User: The target is the HEPN domain-containing protein from Cytophagales; the sequence may be one domain of it.
Target sequence: MKPISELVWNRAVETLDDATANLQDERYLVAVNRSYYAVFYALTVLLYEKEHLNTKSHSGAHAKFRELYIKTGEFQKKASTWLDKVWELRQAGDYDFDEHITGEEAEQAVESARLFIKATANYFEK
Starting binder sequence: MSRRERRRERRLREFLLDAETDMDIKIFRLAAAIEAGESPEEIERLARALVRSAARVREAAKKVD

Predicted starting complex, target first:
Amino acid sequence: MKPISELVWNRAVETLDDATANLQDERYLVAVNRSYYAVFYALTVLLYEKEHLNTKSHSGAHAKFRELYIKTGEFQKKASTWLDKVWELRQAGDYDFDEHITGEEAEQAVESARLFIKATANYFEK
Amino acid sequence: MSRRERRRERRLREFLLDAETDMDIKIFRLAAAIEAGESPEEIERLARALVRSAARVREAAKKVD
């Protein structure tokens, strides 16, 4: 992993810890937000390691990750599903007060982020 | 403070957190582009995006105070 990538990877891990803590505090919207950004930091590292940081939108970054890591078989297809879950819930939370994001939904977001981060960690250990 | 006012303050702080995170990512993208030796045009584009994100953070911070 490149030196700059290590710094951003630490941000991904810290953000996942924040998501977990906010879930435990029943701050569901914040937990979802932190879950998405933990994944996005990890995805940003993955794109940088393949020198593809020229995307201009979240959706563009998601598509590039799928092209470079999912379609190639470097990540299991499940990682694409985890990304979809945190993205869907983060978008729902952008326009929601507390009534639309349940504790169960926040738990799903944190779990999806944890699994994505674990898959990314395993990828770089090889 | 009313229930409605508490919800509004919480949403403003959440928006600030989101803006700060976006700015952090743009700092990383600029640093990575410099390290990679990307074109001056791309570095300028990324620097301009960072400046816009910082302005967004500043405006969001004013609303929570």
């Amino acid at each position: 992993m490149k030196p700059i990538s290590e710094l951003v990877w630490n941000r991904a891990v810290e953000t996942l810890d924040d998501a977990t803590a906010n879930l435990q505090d029943e701050r569901y919207l914040v937990a979802v937000n932190r879950s998405y950004y933990a994944v996005f930091y990890a995805l940003t590292v993955l794109l940088y390691e393949k020198e593809h940081l020229n995307t201009k939108s979240h959706s563009g970054a998601h598509a590039k990750f799928r092209e470079l890591y999912i379609k190639t078989g470097e990540f299991q297809k499940k990682a694409s599903t985890w990304l979809d879950k945190v993205w869907e819930l983060r978008q729902a939370g952008d326009y929601d007060f507390d009534e639309h994001i349940t504790g169960e939904e926040a738990e799903q977001a944190v779990e999806s982020a944890r699994l994505f981060i674990k898959a990314t960690a395993n990828y770089f250990e090889k | 403070m009313s229930r409605r006012e508490r919800r509004r303050e919480r949403r403003l702080r959440e928006f600030l957190l989101d803006a700060e995170t976006d700015m952090d990512i743009k700092i990383f993208r600029l640093a990575a582009a410099i390290e990679a030796g990307e074109s001056p045009e791309e570095i300028e584009r990324l620097a301009r995006a960072l400046v816009r994100s910082a302005a967004r953070v500043r405006e969001a911070a004013k609303k929570v105070d």
Both the structures and the binding changes come from computer models that judge predicted interfaces; nothing here is measured. The starting binder is the first parent sequence. What does I25S/E35D do to it?

Reply: This variant is expected to hurt binding badly, so the parent sequence stays as it is. In the parent, binder Ile25, on the first helix, packs against target Tyr37, Phe40 and Tyr41, while binder Glu35, further along that helix, rests on target Ile4. The variant gives no pose reliable enough to read new contacts from. Small, polar Ser25 probably gives the aromatic patch less to pack against, but the two mutations aren't separated.

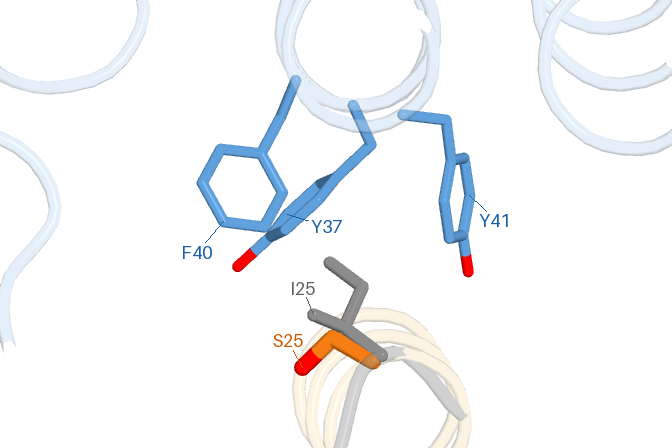
Close-up of I25S, with the old side chain in gray, the new one in orange and target residues Tyr37, Phe40 and Tyr41 in blue. The close-ups each come from a single predicted structure, whose polar contacts are dashed; the description keeps to bonds found in a majority of the models.

User: On the same parent sequence, what about R11K/D18V/I25S/F28L, all on the first helix?

Reply: The modelled interaction gets weaker. Binder Asp18 has hydrogen bonds to target Asn33 and Tyr37 and a salt bridge with target Arg90; Val18 only packs, on Leu29 and Asn33. Ser25 keeps Tyr37 and Tyr41 but loses Phe40. Phe28 sits among Ile4, Val8, Thr44, Tyr48 and Leu53, whereas Leu28 touches Arg11 and Tyr41 of the target. Lys11 still packs on Phe97, as Arg11 does. Losing the charge at position 18 is a likely cost, but the whole pose shifts, so no single mutation can be blamed.

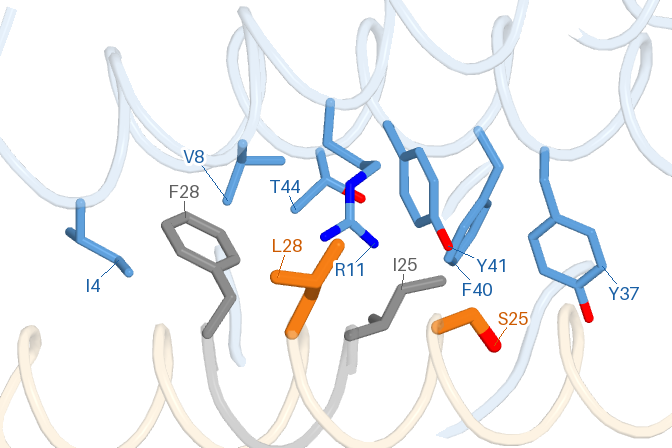
Close-up of I25S and F28L beside target residues Ile4, Val8, Arg11, Tyr37, Phe40, Tyr41 and Thr44.

User: Still on the starting sequence, how does R29Y/R45Q fare? Position 29 is on the first helix and 45 on the second.

Reply: It is expected to hurt. The side chain of binder Arg29 hydrogen-bonds to the target backbone at Leu53 and Thr55; Tyr29 packs on Leu53 and makes neither bond. Arg45 packs on target Lys56 despite their matching charges, and Gln45 has no lasting contact. The lost hydrogen bonds at position 29 are a plausible cause, though the effect of R45Q isn't isolated.

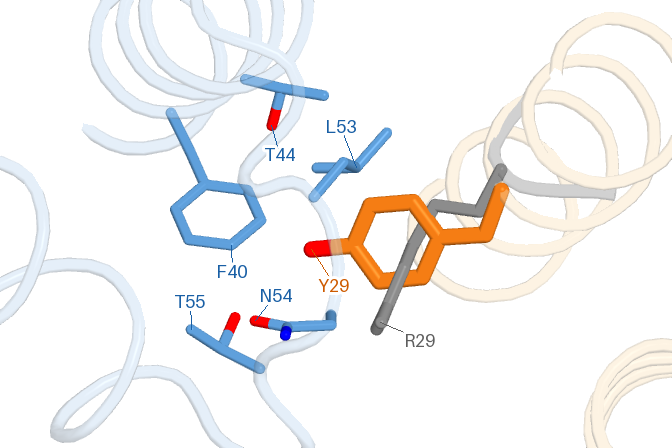
Close-up of R29Y near target residues Phe40, Thr44, Leu53, Asn54 and Thr55.

User: And D18G/T21D, two positions in the middle of the first helix?

Reply: Here the modelled interaction gets stronger, and both mutations join the parent sequence. Gly18 gives up the salt bridge with target Arg90 but makes a backbone hydrogen bond to Tyr37. Thr21 hydrogen-bonds to target Arg34; Asp21 forms a salt bridge with it, still packs on Tyr37 and Tyr41, and adds a hydrogen bond to Tyr41. Nearby, binder Glu14 gains hydrogen bonds to Asn33, while Leu17 loses its packing on Arg34. The likeliest benefit is a negative charge facing a positive one at position 21, but the pair was tried together.

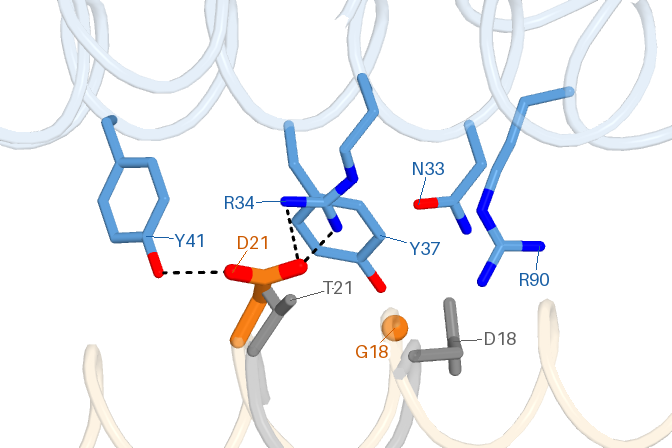
Close-up of D18G and T21D with target residues Asn33, Arg34, Tyr37, Tyr41 and Arg90.

User: On that new parent sequence, what happens with R7H/D21E?

Reply: A large loss is predicted, and the parent sequence is kept. Glu21 holds the salt bridge with target Arg34 and the packing on Tyr37, but loses both its packing on Tyr41 and its hydrogen bond there. Binder Glu14 also loses its packing on Asn33 and its backbone hydrogen bond to that residue. Position 7 is marginal either way: Arg7 lies at the edge of Glu99, His7 at the edge of Asp98. The charge at 21 is unchanged, so the extra length of Glu may be what fits poorly.

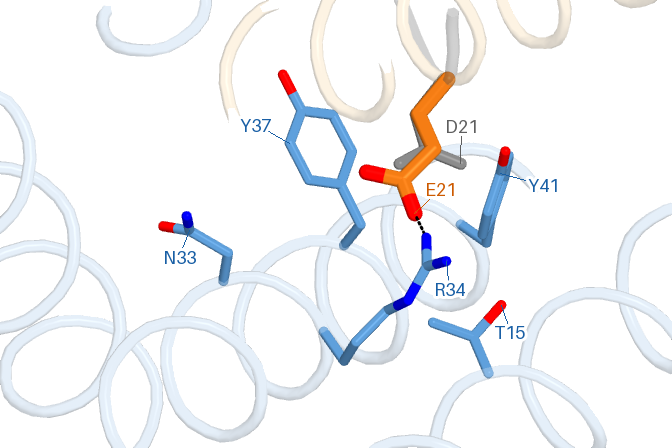
Close-up of D21E with target residues Thr15, Asn33, Arg34, Tyr37 and Tyr41.

User: What about D21E with a different partner, as D21E/R45K?

Reply: Again it is expected to hurt a great deal. Glu21 repeats the pattern, keeping Arg34 and Tyr37 but losing Tyr41, and Gly18 no longer makes its backbone hydrogen bond to Tyr37. On the second helix, Arg45 sits near like-charged Lys56 of the target, and Lys45 finds no steady partner. Two variants sharing D21E now do very badly with unrelated partners, which points towards Glu21 without proving it.

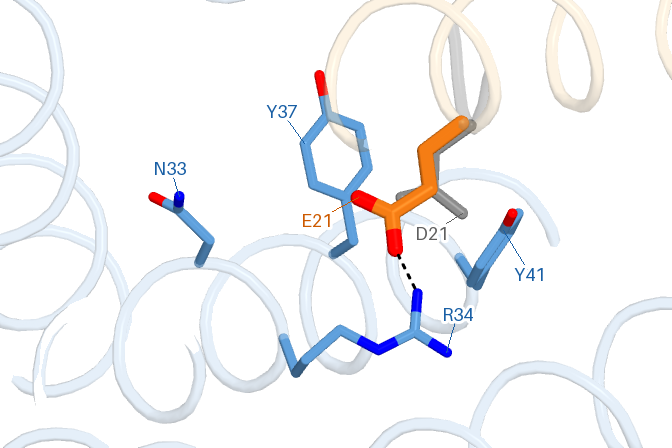
Close-up of D21E with target residues Asn33, Arg34, Tyr37 and Tyr41.

User: Next, R7S/R11K/E14Y/A32V, spread along the first helix?

Reply: The modelled interaction gets weaker, so none of these is carried forward. Tyr14 packs on target Leu29, Asn33 and Asp94 and hydrogen-bonds to Asp94, but gives up Glu14's hydrogen bonds to Asn33. Lys11 gains packing on Phe97, and Val32 reaches Ile4 and Leu53 as well as the Tyr48 that Ala32 already touches. Ser7 contacts nothing lasting, and binder Glu35 loses Ile4. Several contacts are gained, so the contacts alone don't explain the weaker prediction.

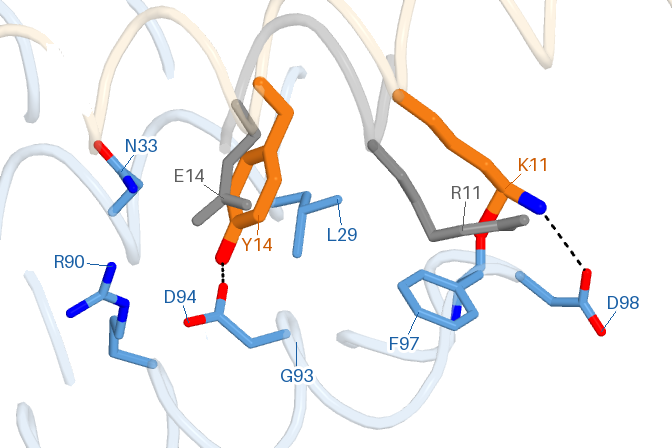
Close-up of R11K and E14Y with target residues Leu29, Asn33, Arg90, Gly93, Asp94, Phe97 and Asp98.

User: How about E14N/F28Y?

Reply: This variant is expected to help, and it becomes the parent sequence. Glu14 hydrogen-bonds to target Asn33 but sits close to Asp94, which is also negative. Asn14 keeps the backbone hydrogen bond to Asn33, and its side chain adds one to the backbone of Leu29. Tyr28 packs on Ile4 and Val8 and hydrogen-bonds to target Arg11, while losing the contacts of Phe28 with Thr44 and Tyr48. Removing the repulsion near Asp94 is a reasonable explanation, though F28Y may contribute too.

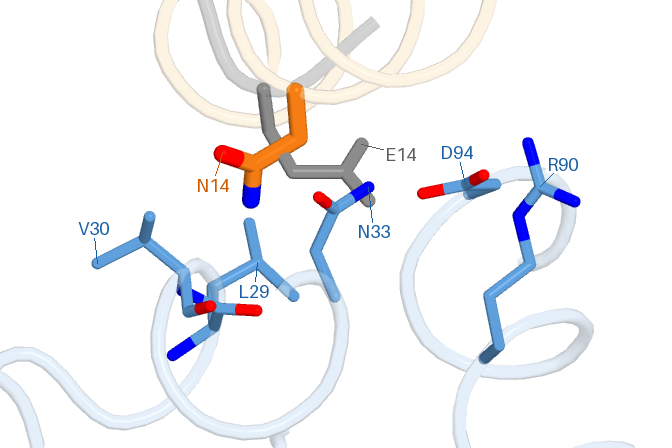
Close-up of E14N with target residues Leu29, Val30, Asn33, Arg90 and Asp94.

User: From there, what does D24E/R29H do?

Reply: The modelled interaction gets stronger once more, and both mutations are carried forward. Glu24 keeps Asp24's salt bridge with target Arg11, and also packs on Arg11 and Tyr41 and hydrogen-bonds to Tyr41. His29 keeps the backbone hydrogen bond to Tyr48 and adds one from its side chain, but loses Arg29's packing on Leu53 and its bond to the backbone of Thr55. The longer acid probably reaches more of the target at position 24; whether His29 helps by itself is unclear.

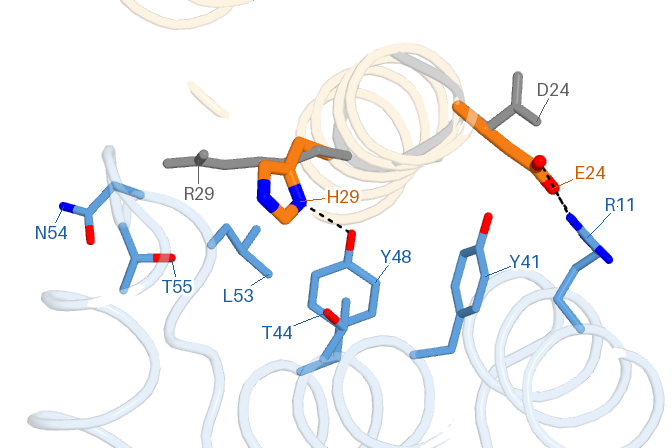
Close-up of D24E and R29H with target residues Arg11, Tyr41, Thr44, Tyr48, Leu53, Asn54 and Thr55.

User: What about L17V/D22S on this parent sequence?

Reply: Binding is predicted to suffer severely. Leu17 packs on target Arg34, while the smaller Val17 only grazes Asn33 and Arg34. Asp22 hydrogen-bonds to Tyr37 and His58 and packs on Tyr37; Ser22 retains only the hydrogen bond to Tyr37. Both new side chains are smaller and make less contact, which fits the result, but their shares can't be divided.

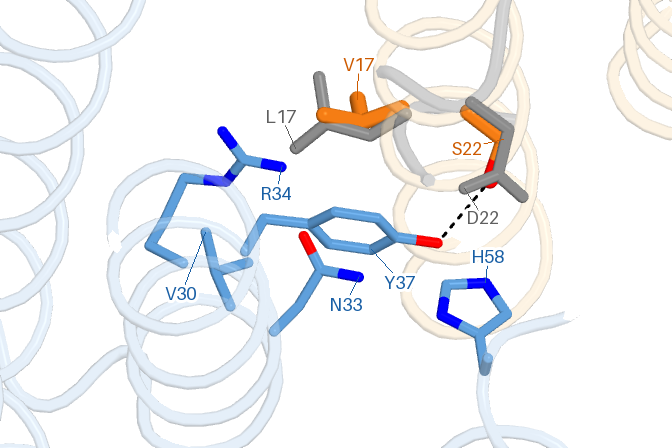
Close-up of L17V and D22S with target residues Val30, Asn33, Arg34, Tyr37 and His58.

User: And R7Q/F15R/A32D/E42Q, with the last of these on the second helix?

Reply: It is expected to hurt badly, and the model offers no dependable pose for the variant. In the parent sequence, binder Arg7 packs on target His100, Phe15 on Tyr95, and Ala32 on Ile4, Tyr48 and Leu53; Glu42 only skims Asn54. A charged Asp32 is a poor match for oily Ile4 and Leu53, which may be part of the problem. With four mutations together, that remains a guess.

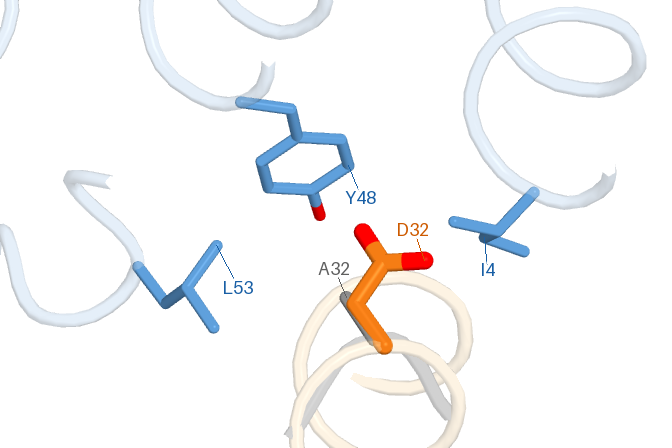
Close-up of A32D, with the variant laid onto the earlier design's pose, near target residues Ile4, Tyr48 and Leu53.

User: How does H29R/E35Y/E42Q/R45V compare?

Reply: The modelled interaction gets much weaker, and the parent sequence stands. Yet Arg29 keeps its backbone hydrogen bond to Tyr48 and its side chain gains bonds to Thr55, and Gln42 gains one to Asn54. Against that, Tyr35 loses Glu35's contact with Ile4, Glu24 loses its packing on Tyr41, and Val45 has no lasting contact. The losses are modest beside the gains, so the contacts don't account for so large a drop.

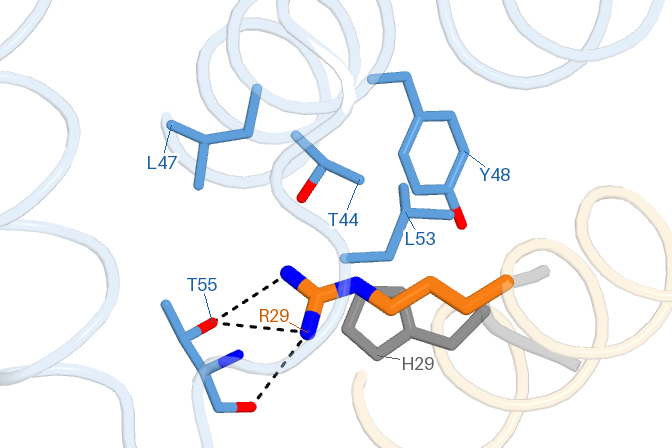
Close-up of H29R with target residues Thr44, Leu47, Tyr48, Leu53 and Thr55.

User: What about F15Q/A36D/R45E/L46A, across both helices?

Reply: This one is expected to help, and all four mutations enter the parent sequence. Ala36 only brushes target Leu53, whereas Asp36 forms a salt bridge with Lys2 and hydrogen-bonds to Tyr48 and His52. Gln15 still packs on Tyr95, as Phe15 does, and its side chain adds a hydrogen bond to the backbone of Asp94. Glu45 no longer sits near Lys56 but makes no steady contact, and position 46 has none before or after. The opposite charges of Asp36 and Lys2 probably matter most, though no variant tests that alone.

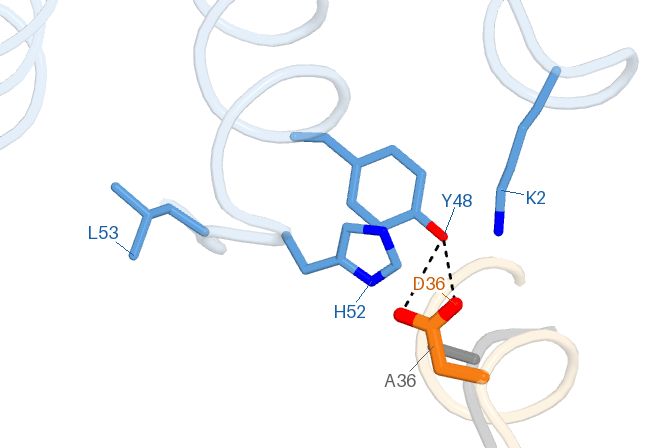
Close-up of A36D with target residues Lys2, Tyr48, His52 and Leu53.

User: On the updated parent sequence, what does R11F/K26Y/E35V/D36T do?

Reply: It is expected to hurt. Phe11 packs on target Asp94, Asp96 and Phe97, slightly more than Arg11 does. Elsewhere contacts vanish: Thr36 loses Lys2, Tyr48 and His52, Val35 loses Ile4, and Tyr26 loses the hydrogen bond that Lys26 makes to the backbone of Thr55. Asn14 also loses its hydrogen bonds to Leu29 and Asn33. Uncharged Thr36 can't replace the salt bridge with Lys2, a likely part of the cost, but the mutations aren't separated.

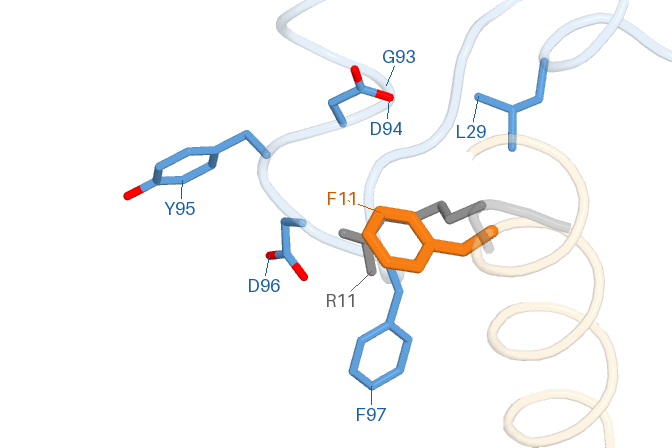
Close-up of R11F with target residues Leu29, Gly93, Asp94, Tyr95, Asp96 and Phe97.

User: And G18M/E24V/Y28Q/E35R?

Reply: A large loss is predicted. Met18 lacks the backbone hydrogen bond that Gly18 makes to Tyr37. Val24 packs on Val8 and Tyr41 but has no charge to pair with target Arg11. Tyr28 packs on Ile4, Ser5, Val8, Thr44, Val45 and Tyr48; Gln28 keeps only Val8 from that set, adding Leu53 and a hydrogen bond to Thr44. Arg35 bonds to the backbone of Tyr48 but sits near like-charged Lys2. Lost charge pairing at 24 is one plausible cause, but the pose also shifts, blurring the blame.

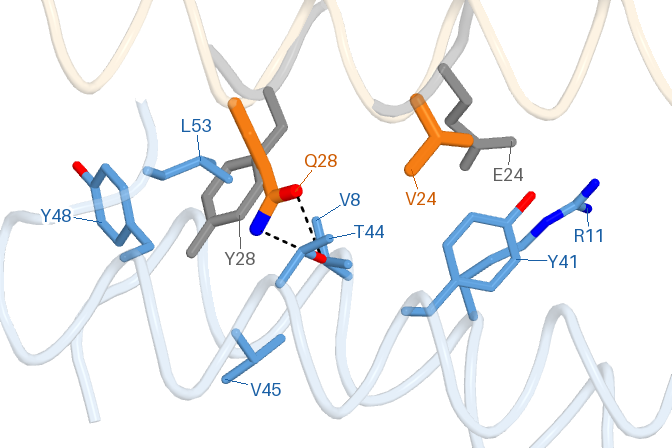
Close-up of E24V and Y28Q with target residues Val8, Arg11, Tyr41, Thr44, Val45, Tyr48 and Leu53.

User: What about Y28F/D36W?

Reply: Predicted binding is essentially unchanged, so the parent sequence is kept without these mutations. Phe28 loses Tyr28's hydrogen bond to Ser5 and packs on Leu7, Val8, Arg11 and Tyr41 of the target. Trp36 gives up the salt bridge with Lys2 and the hydrogen bonds to Tyr48 and His52, but packs broadly on Lys2, Ile4, Tyr48, Glu51 and Leu53. Broad aromatic packing may offset the lost polar contacts.

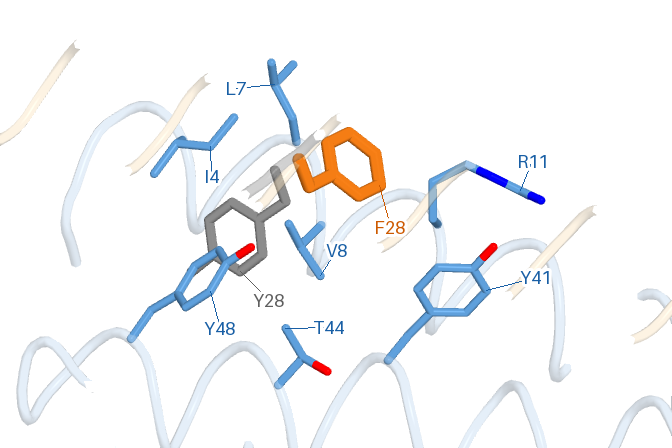
Close-up of Y28F with target residues Ile4, Leu7, Val8, Arg11, Tyr41, Thr44 and Tyr48.

User: Which sequence comes out best overall, and how does it compare with the start?

Reply: The best is the parent sequence that F15Q/A36D/R45E/L46A produced, which also carries D18G/T21D, E14N/F28Y and D24E/R29H. Its predicted binding is far stronger than that of the starting sequence.
Final binder sequence: MSRRERRRERRLRNQLLGAEDDMEIKIYHLAAAIEDGESPEEIEEAARALVRSAARVREAAKKVD

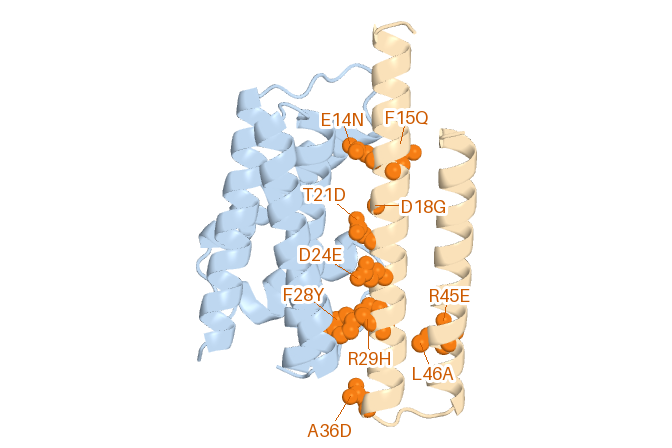
The whole final complex, with the target in pale blue, the binder in pale orange and the side chains that differ from the start as orange spheres.

User: So what does this target want from a binder?

Reply: The predictions favor a first helix that carries nearly the whole interface, with acids placed against the target's positive residues. Position 21 wants Asp, facing Arg34 and Tyr41; both variants with the longer Glu do very badly. Position 24 favors Glu, which pairs with Arg11 and reaches Tyr41. Position 36 suits Asp beside Lys2, though Trp, tried with Y28F, does about as well.

Between those acids, keep Ile25 against Tyr37, Phe40 and Tyr41, since both variants with Ser there lose. Position 28 favors an aromatic, Tyr or Phe; Leu and Gln appear only in weaker variants. Near Asp94, the predictions favor uncharged, polar Asn14 and Gln15 over a further negative charge. Gly18 looks best left small, as Val and Met both appear in losing variants, and Leu17 and Asp22 are best kept.

Other lessons are looser. Ala32 and Glu35 are safest unchanged, because every variant altering them loses, though always alongside other mutations. Position 29 is unsettled: His sits in the best sequence, but Arg makes good contacts too. Position 45 has no steady contact in the final model, so it offers little to build on.

Above all, avoid trading a charge that has a partner for a side chain without one, and avoid reading more contacts as better binding: some variants here gain contacts and are still predicted to bind less well.